Nanobody substitutions against transcription-repair coupling factor

Our target is transcription-repair coupling factor, possibly just one domain of it. The site is a set of helices and adjoining loops, where hydrophobic side chains lie among polar ones.

The target sequence: MSYTYLTAQQLAEKIQYDARTIRNQMKDSIFIEGVHYIRPFGGRKILFVWERIETEMLKFTGLSMDALQ

The starting nanobody: QVQLVESGGGSVQAGGSLRLSCAASGSLSDLKALAWFRQAPGKGREGVAVIFGKPYYRDAVKGRFTISQDNAKNTLYLQMNSLKPEDTAMYYCAAIKELNFLSGRPGTGAYDYWGQGTQVTVSS

Predicted structure:
Amino acid sequence: MSYTYLTAQQLAEKIQYDARTIRNQMKDSIFIEGVHYIRPFGGRKILFVWERIETEMLKFTGLSMDALQ
Amino acid sequence: QVQLVESGGGSVQAGGSLRLSCAASGSLSDLKALAWFRQAPGKGREGVAVIFGKPYYRDAVKGRFTISQDNAKNTLYLQMNSLKPEDTAMYYCAAIKELNFLSGRPGTGAYDYWGQGTQVTVSS
Repeated sequence: MSYTYLTAQQLAEKIQYDARTIRNQMKDSIFIEGVHYIRPFGGRKILFVWERIETEMLKFTGLSMDALQ
Repeated sequence: QVQLVESGGGSVQAGGSLRLSCAASGSLSDLKALAWFRQAPGKGREGVAVIFGKPYYRDAVKGRFTISQDNAKNTLYLQMNSLKPEDTAMYYCAAIKELNFLSGRPGTGAYDYWGQGTQVTVSS
């Protein structure tokens, strides 16, 4: 399966959140490295995995997980 | 504060169609998510469709139901086609004003505004 990788700013536009909130609060509390985001070069650069974050959004908004099983 | 009022429910035979409307007192375009939920007797309230950037649907209704919004009329719609008896439920319009993934309140607890519900009954 091919994943869509987003910067914090690109993700912020898709989920209607502030990029600073994504980087500073959500990344370390809700999102898990290796699942929802990666460090492709081991440094400061972070890419978010859209399909994994989309799954979290669907759970949060109350849709059944039937489509993801 | 936003008030939501559903309309368009009723009785229909299987295979029929209904269009639900949800009129809002405030701007729908300022809301972060717009959704339809449903609750059958003796069951929990379940999400049917949500607009969050784009429309999403539960599997049981995909291809049969269409969620849409008309910002000029400030109204959320649910077009329900090919209705089945298992679609019988009270249907609720709901909206999220502020997303808070950090709160840990997913599902119905994430929604700030709810309508009173409109009954949909599908007979075989």

Numbering runs sequentially along each chain, not by an antibody scheme. All structures and binding effects here come from computer modelling, not measurement. Each trial is compared with the working design, the best so far.

We begin with A110K in CDR3, and computed binding goes down. The binder's Ala110 rests against the target's Phe60. A long, charged lysine may fit poorly there, but its placement is too uncertain to say.

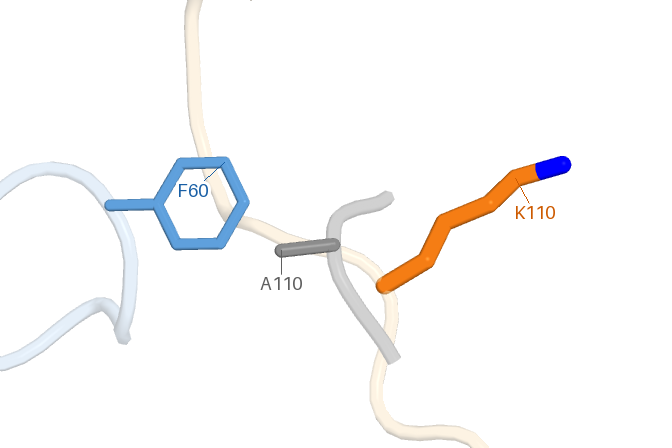
A110K beside target Phe60, with the old side chain gray, the new one orange and the target blue. Here and below, any dashes link polar atoms that lie close in one sampled model; a bond that most other predictions lack is treated as absent in the text.

Next, Y57W in CDR2 is predicted to be tolerated. Tyrosine only grazes the target's Leu63, and tryptophan grazes Leu63 and Leu68, so the larger ring seems to find little to grip. We keep tyrosine.

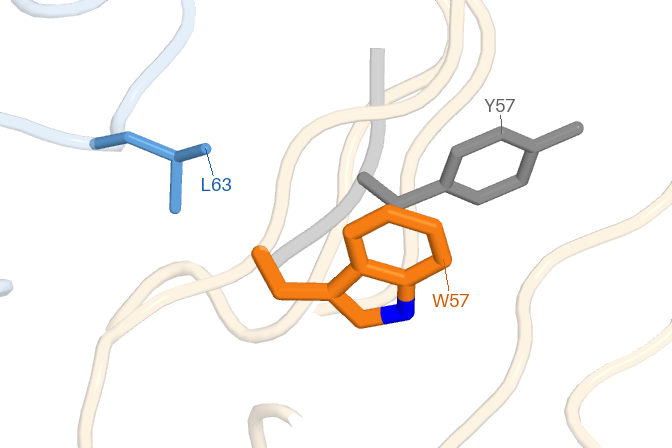
Y57W near target Leu63.

With L102Y in CDR3, the prediction stays about level. Leucine lies against the target's Gln25, while the tyrosine variant cannot be placed reliably, leaving no contacts to interpret. It is not adopted.

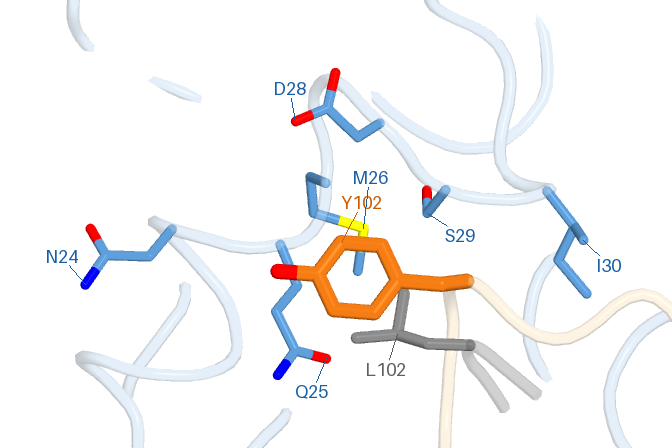
L102Y with target Asn24, Gln25, Ser29 and Ile30.

At the same position, L102K comes out ahead in the prediction. Lysine retains the Gln25 contact, reaches the target's Ser29 and hydrogen-bonds to the backbone of Asn24 and Lys27. A flexible amine plausibly suits these exposed carbonyls better than leucine or tyrosine does. The binder's Phe101 also gains a backbone hydrogen bond with the target's Ile30. Lys102 joins the working design.

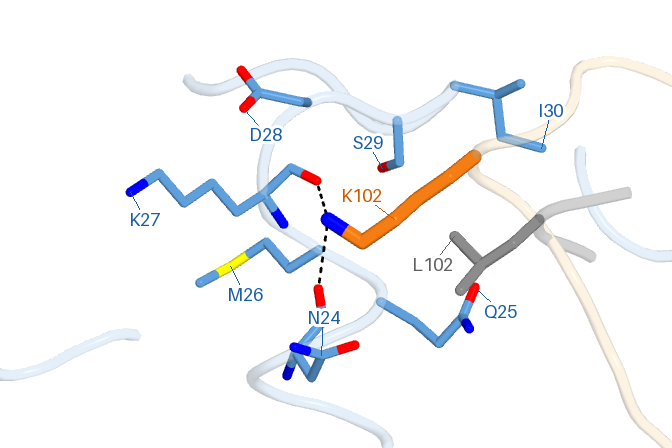
L102K with the target stretch from Asn24 to Ile30.

P106Y, also in CDR3, leaves computed binding essentially unchanged. Proline touches the target's Phe60, and tyrosine adds Ile30, Lys59 and a hydrogen bond to Glu56. Why these bring no gain is unclear, and proline stays.

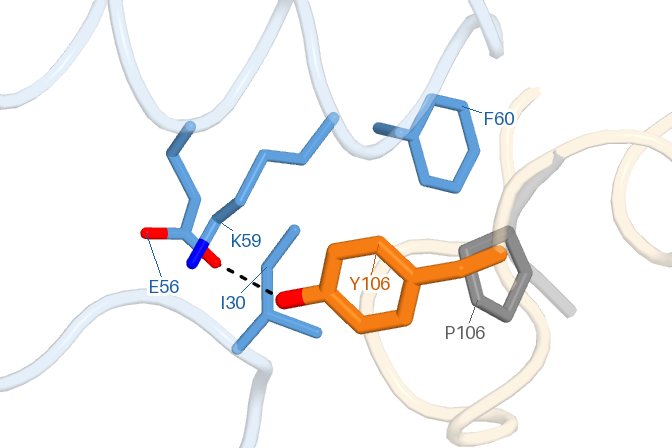
P106Y with target Ile30, Glu56, Lys59 and Phe60.

Now L99W in CDR3, and the modelled interaction gets much stronger. In the working design, leucine meets only the target's Tyr17. Tryptophan spreads across Ile15, Tyr17, Met57, Phe60 and Thr61, and hydrogen-bonds to the Ile15 backbone. Its broad ring probably fills a hydrophobic hollow that leucine leaves partly empty, with the ring NH available as a donor. We carry Trp99 forward.

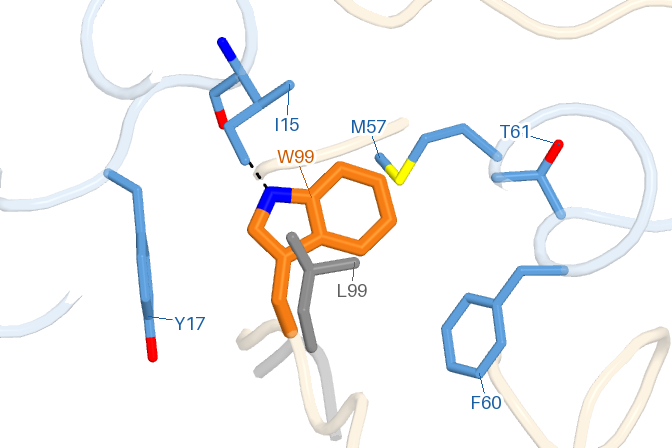
L99W with target Ile15, Tyr17, Met57, Phe60 and Thr61.

P106Y returns on this background, and the modelled interface improves. Tyrosine again extends beyond the target's Phe60 to Ile30 and Lys59 and bonds to Glu56, so its own contacts don't explain the different outcome. Perhaps Trp99, which shares Phe60, steadies the loop enough for them to count. Tyr106 is kept.

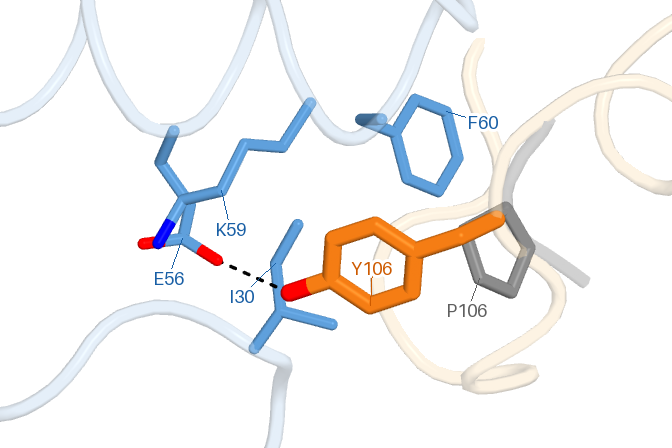
P106Y with target Ile30, Glu56, Lys59 and Phe60.

Moving to CDR2, Y56K is predicted to be damaging. Tyrosine lies along the target's Glu54 and Leu58 and hydrogen-bonds to Glu54, whereas lysine holds only Leu58. Opposite charges might be expected to pair, but no salt bridge appears. The ring and hydroxyl seem to fit this helix better, and tyrosine remains.

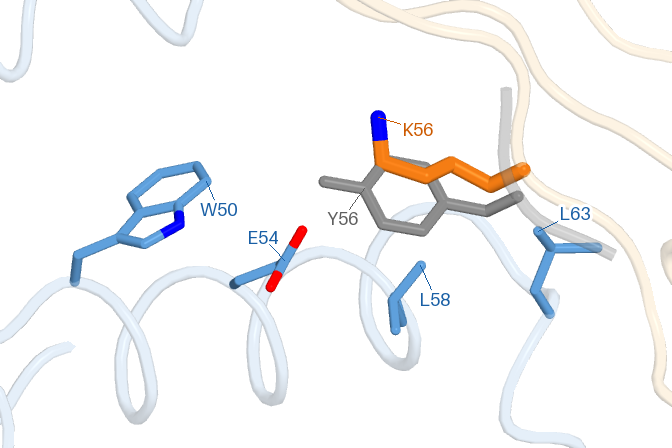
Y56K with target Trp50, Glu54, Leu58 and Leu63.

In CDR1, L31F makes little difference to computed binding. Leucine's backbone hydrogen-bonds to the target's Gln16, while phenylalanine has no lasting contact. That bond apparently matters little, and the working design stands.

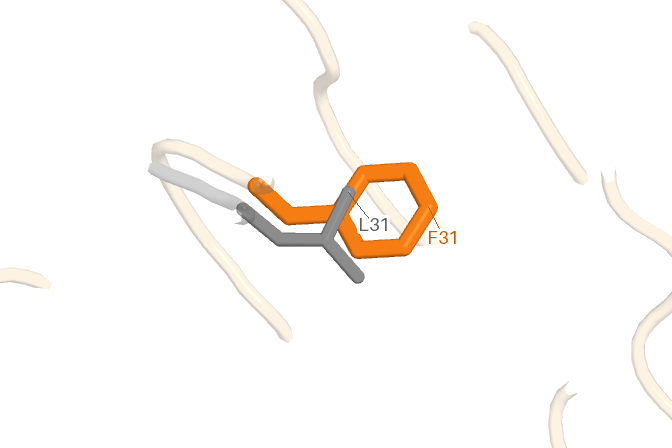
L31F, with no target residue close enough to draw.

Back in CDR3, with F101Q the modelled interface deteriorates sharply. Phenylalanine nestles among the target's Ile15, Ile30, Phe31, Met57 and Phe60, its backbone bonded to that of Ile30. Glutamine holds no stable contact, and the binder's neighbouring Lys102 loses Asn24 and Gln25. A polar amide presumably cannot replace the ring that anchors this loop in a greasy pocket. Phe101 stays.

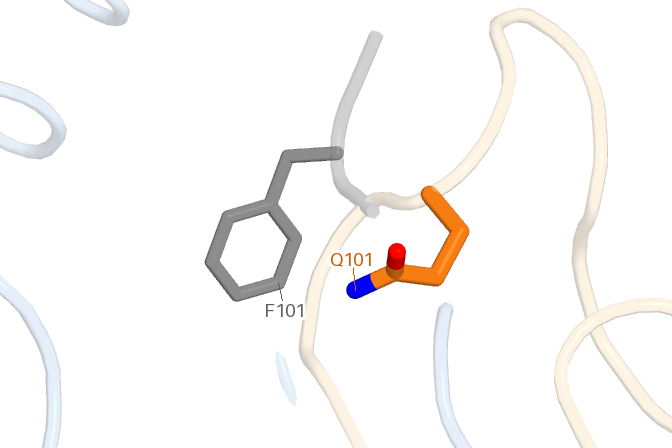
F101Q, with the old binder laid onto the new pose and no target residue close enough to draw.

Y57T in CDR2 is predicted to be neutral. Both residues merely brush the target's Leu63 and Ala67, and a new salt bridge from the binder's Lys54 to the target's Glu54 brings no net benefit. With tryptophan also tolerated, position 57 looks peripheral, and we leave it alone.

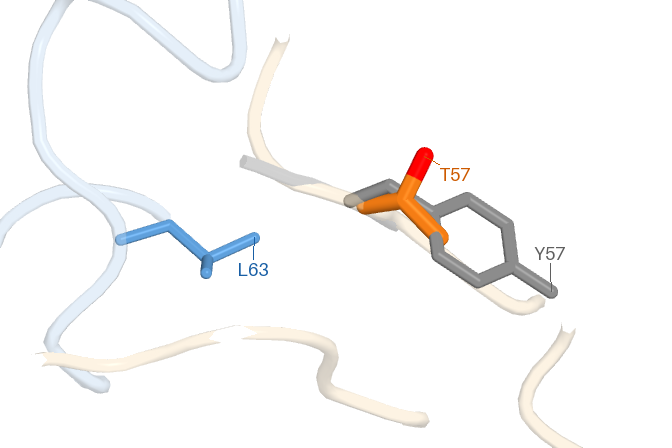
Y57T near target Leu63.

The CDR3 pair F101W + Y106M comes out far behind in the prediction. Trp101 retains the target's Phe31, Met57 and Phe60, but trades Ile15 and Ile30 for Tyr17 and Gln25, hydrogen-bonding to the latter. Met106 retains Lys59 and Phe60 but loses Ile30 and the Glu56 bond. The binder's Lys102 also loses its hydrogen bonds to the target backbone. The bulkier ring may displace the loop, but neither substitution can be blamed alone. Both are dropped.

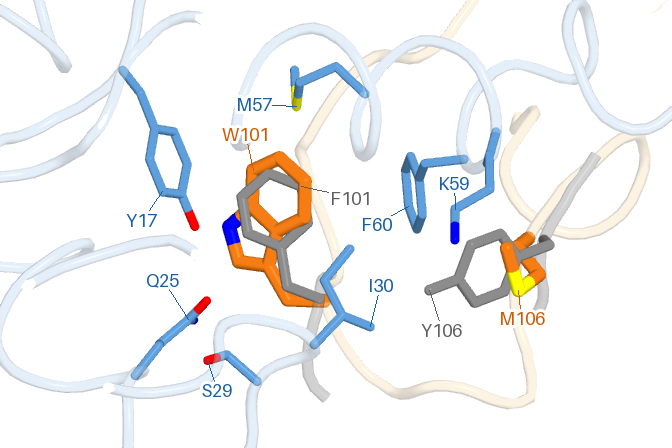
F101W + Y106M with target Tyr17, Gln25, Ile30, Met57, Lys59 and Phe60.

With W99Q in CDR3, computed binding goes down steeply. Tryptophan spans the hollow between the target's Ile15 and Phe60, while the glutamine variant has no dependable placement. Glutamine can also donate a hydrogen bond, so this result, together with leucine's, suggests that the large ring matters. We retain Trp99.

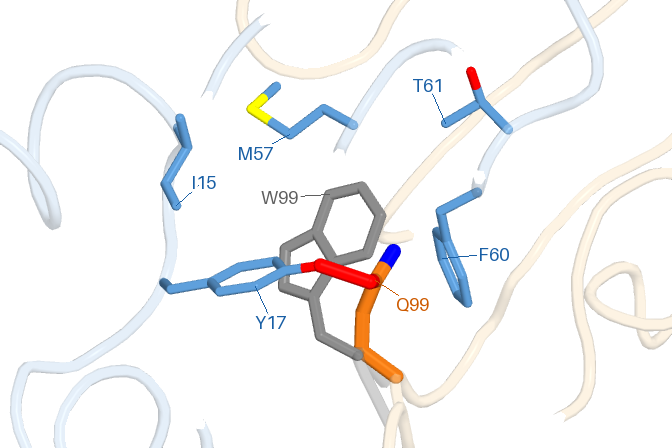
W99Q with target Ile15, Tyr17, Met57, Phe60 and Thr61.

K32P + G104R, in CDR1 and CDR3 respectively, is predicted to be advantageous. Proline gives up lysine's hydrogen bond to the backbone of the target's Gln16 but still rests against that residue. Where glycine only skims the target's Ile30, arginine lies along Ser29 and Ile30 and bonds to the Ser29 backbone. A stiffer CDR1 or the longer reach of arginine could be responsible, and we cannot separate them. Both enter the working design.

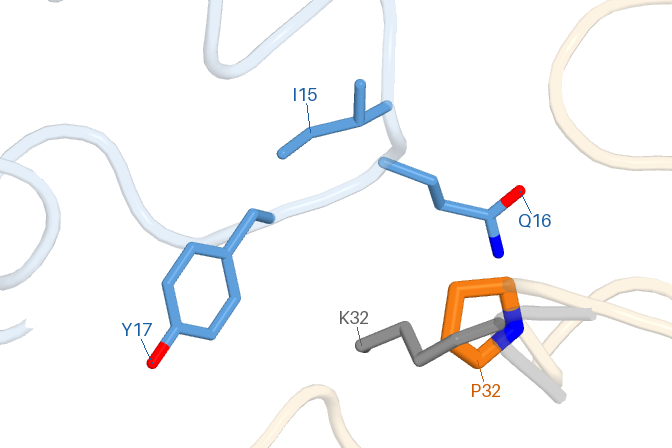
K32P with target Ile15, Gln16 and Tyr17.

For G107K in CDR3, the modelled interaction holds about steady. The backbone-to-backbone hydrogen bond with the target's Phe60 survives, and lysine adds a contact with Gly62. The main chain seems to do the work here, and glycine stays.

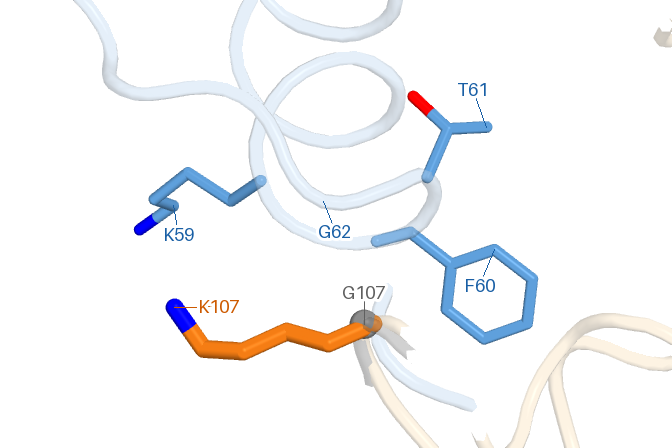
G107K with target Lys59, Phe60, Thr61 and Gly62.

With P32G in CDR1, the modelled interaction gets weaker. Proline sits against the target's Gln16, whereas glycine only brushes Ile15, and the binder's Ser29 loses its backbone hydrogen bond to Gln16. Less contact and a looser loop are plausible causes. Proline is retained, though this doesn't show that it beats the original lysine.

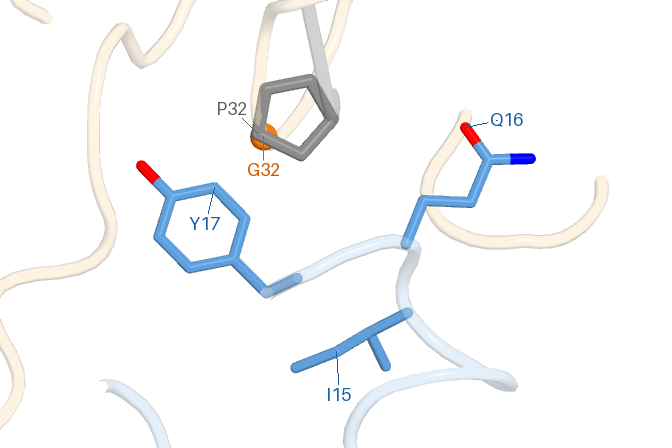
P32G with target Ile15, Gln16 and Tyr17.

The best design overall carries K32P + L99W + L102K + G104R + Y106 in place of Pro106. It comes out far ahead of the start in the prediction, with a confidently modelled interface.

Its sequence: QVQLVESGGGSVQAGGSLRLSCAASGSLSDLPALAWFRQAPGKGREGVAVIFGKPYYRDAVKGRFTISQDNAKNTLYLQMNSLKPEDTAMYYCAAIKEWNFKSRRYGTGAYDYWGQGTQVTVSS

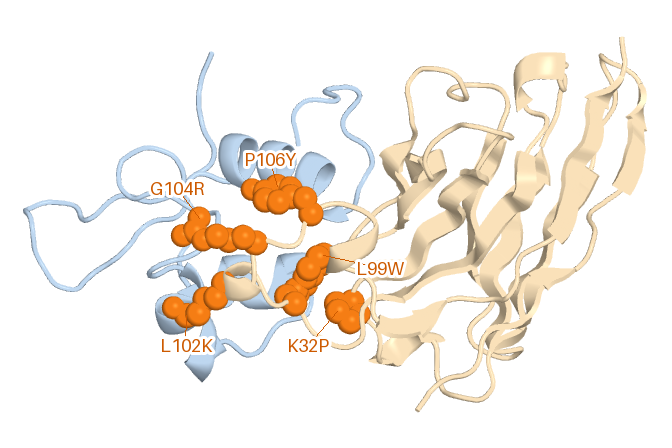
The final complex, with the target pale blue, the binder pale orange and the side chains that differ from the start as orange spheres.

So what does this target want? The predictions favor an aromatic core in CDR3, with Trp99 and Phe101 filling the hydrophobic surface around the target's Ile15, Met57 and Phe60. Around that core they favor side chains that offer both contact and a hydrogen bond: Lys102 toward the target's Asn24 and Lys27 backbone, Tyr56 toward Glu54 and, with Trp99 present, Tyr106 toward Glu56. Pro32 and Arg104 are favored as a pair, while binder positions 31, 57 and 107 accept the substitutions tried without gain.

The predictions argue against glutamine at either aromatic anchor, lysine at 56 or 110, glycine at 32, and Trp101 combined with Met106. They favor keeping the core hydrophobic and placing charged side chains at its rim, where they can reach the target's backbone.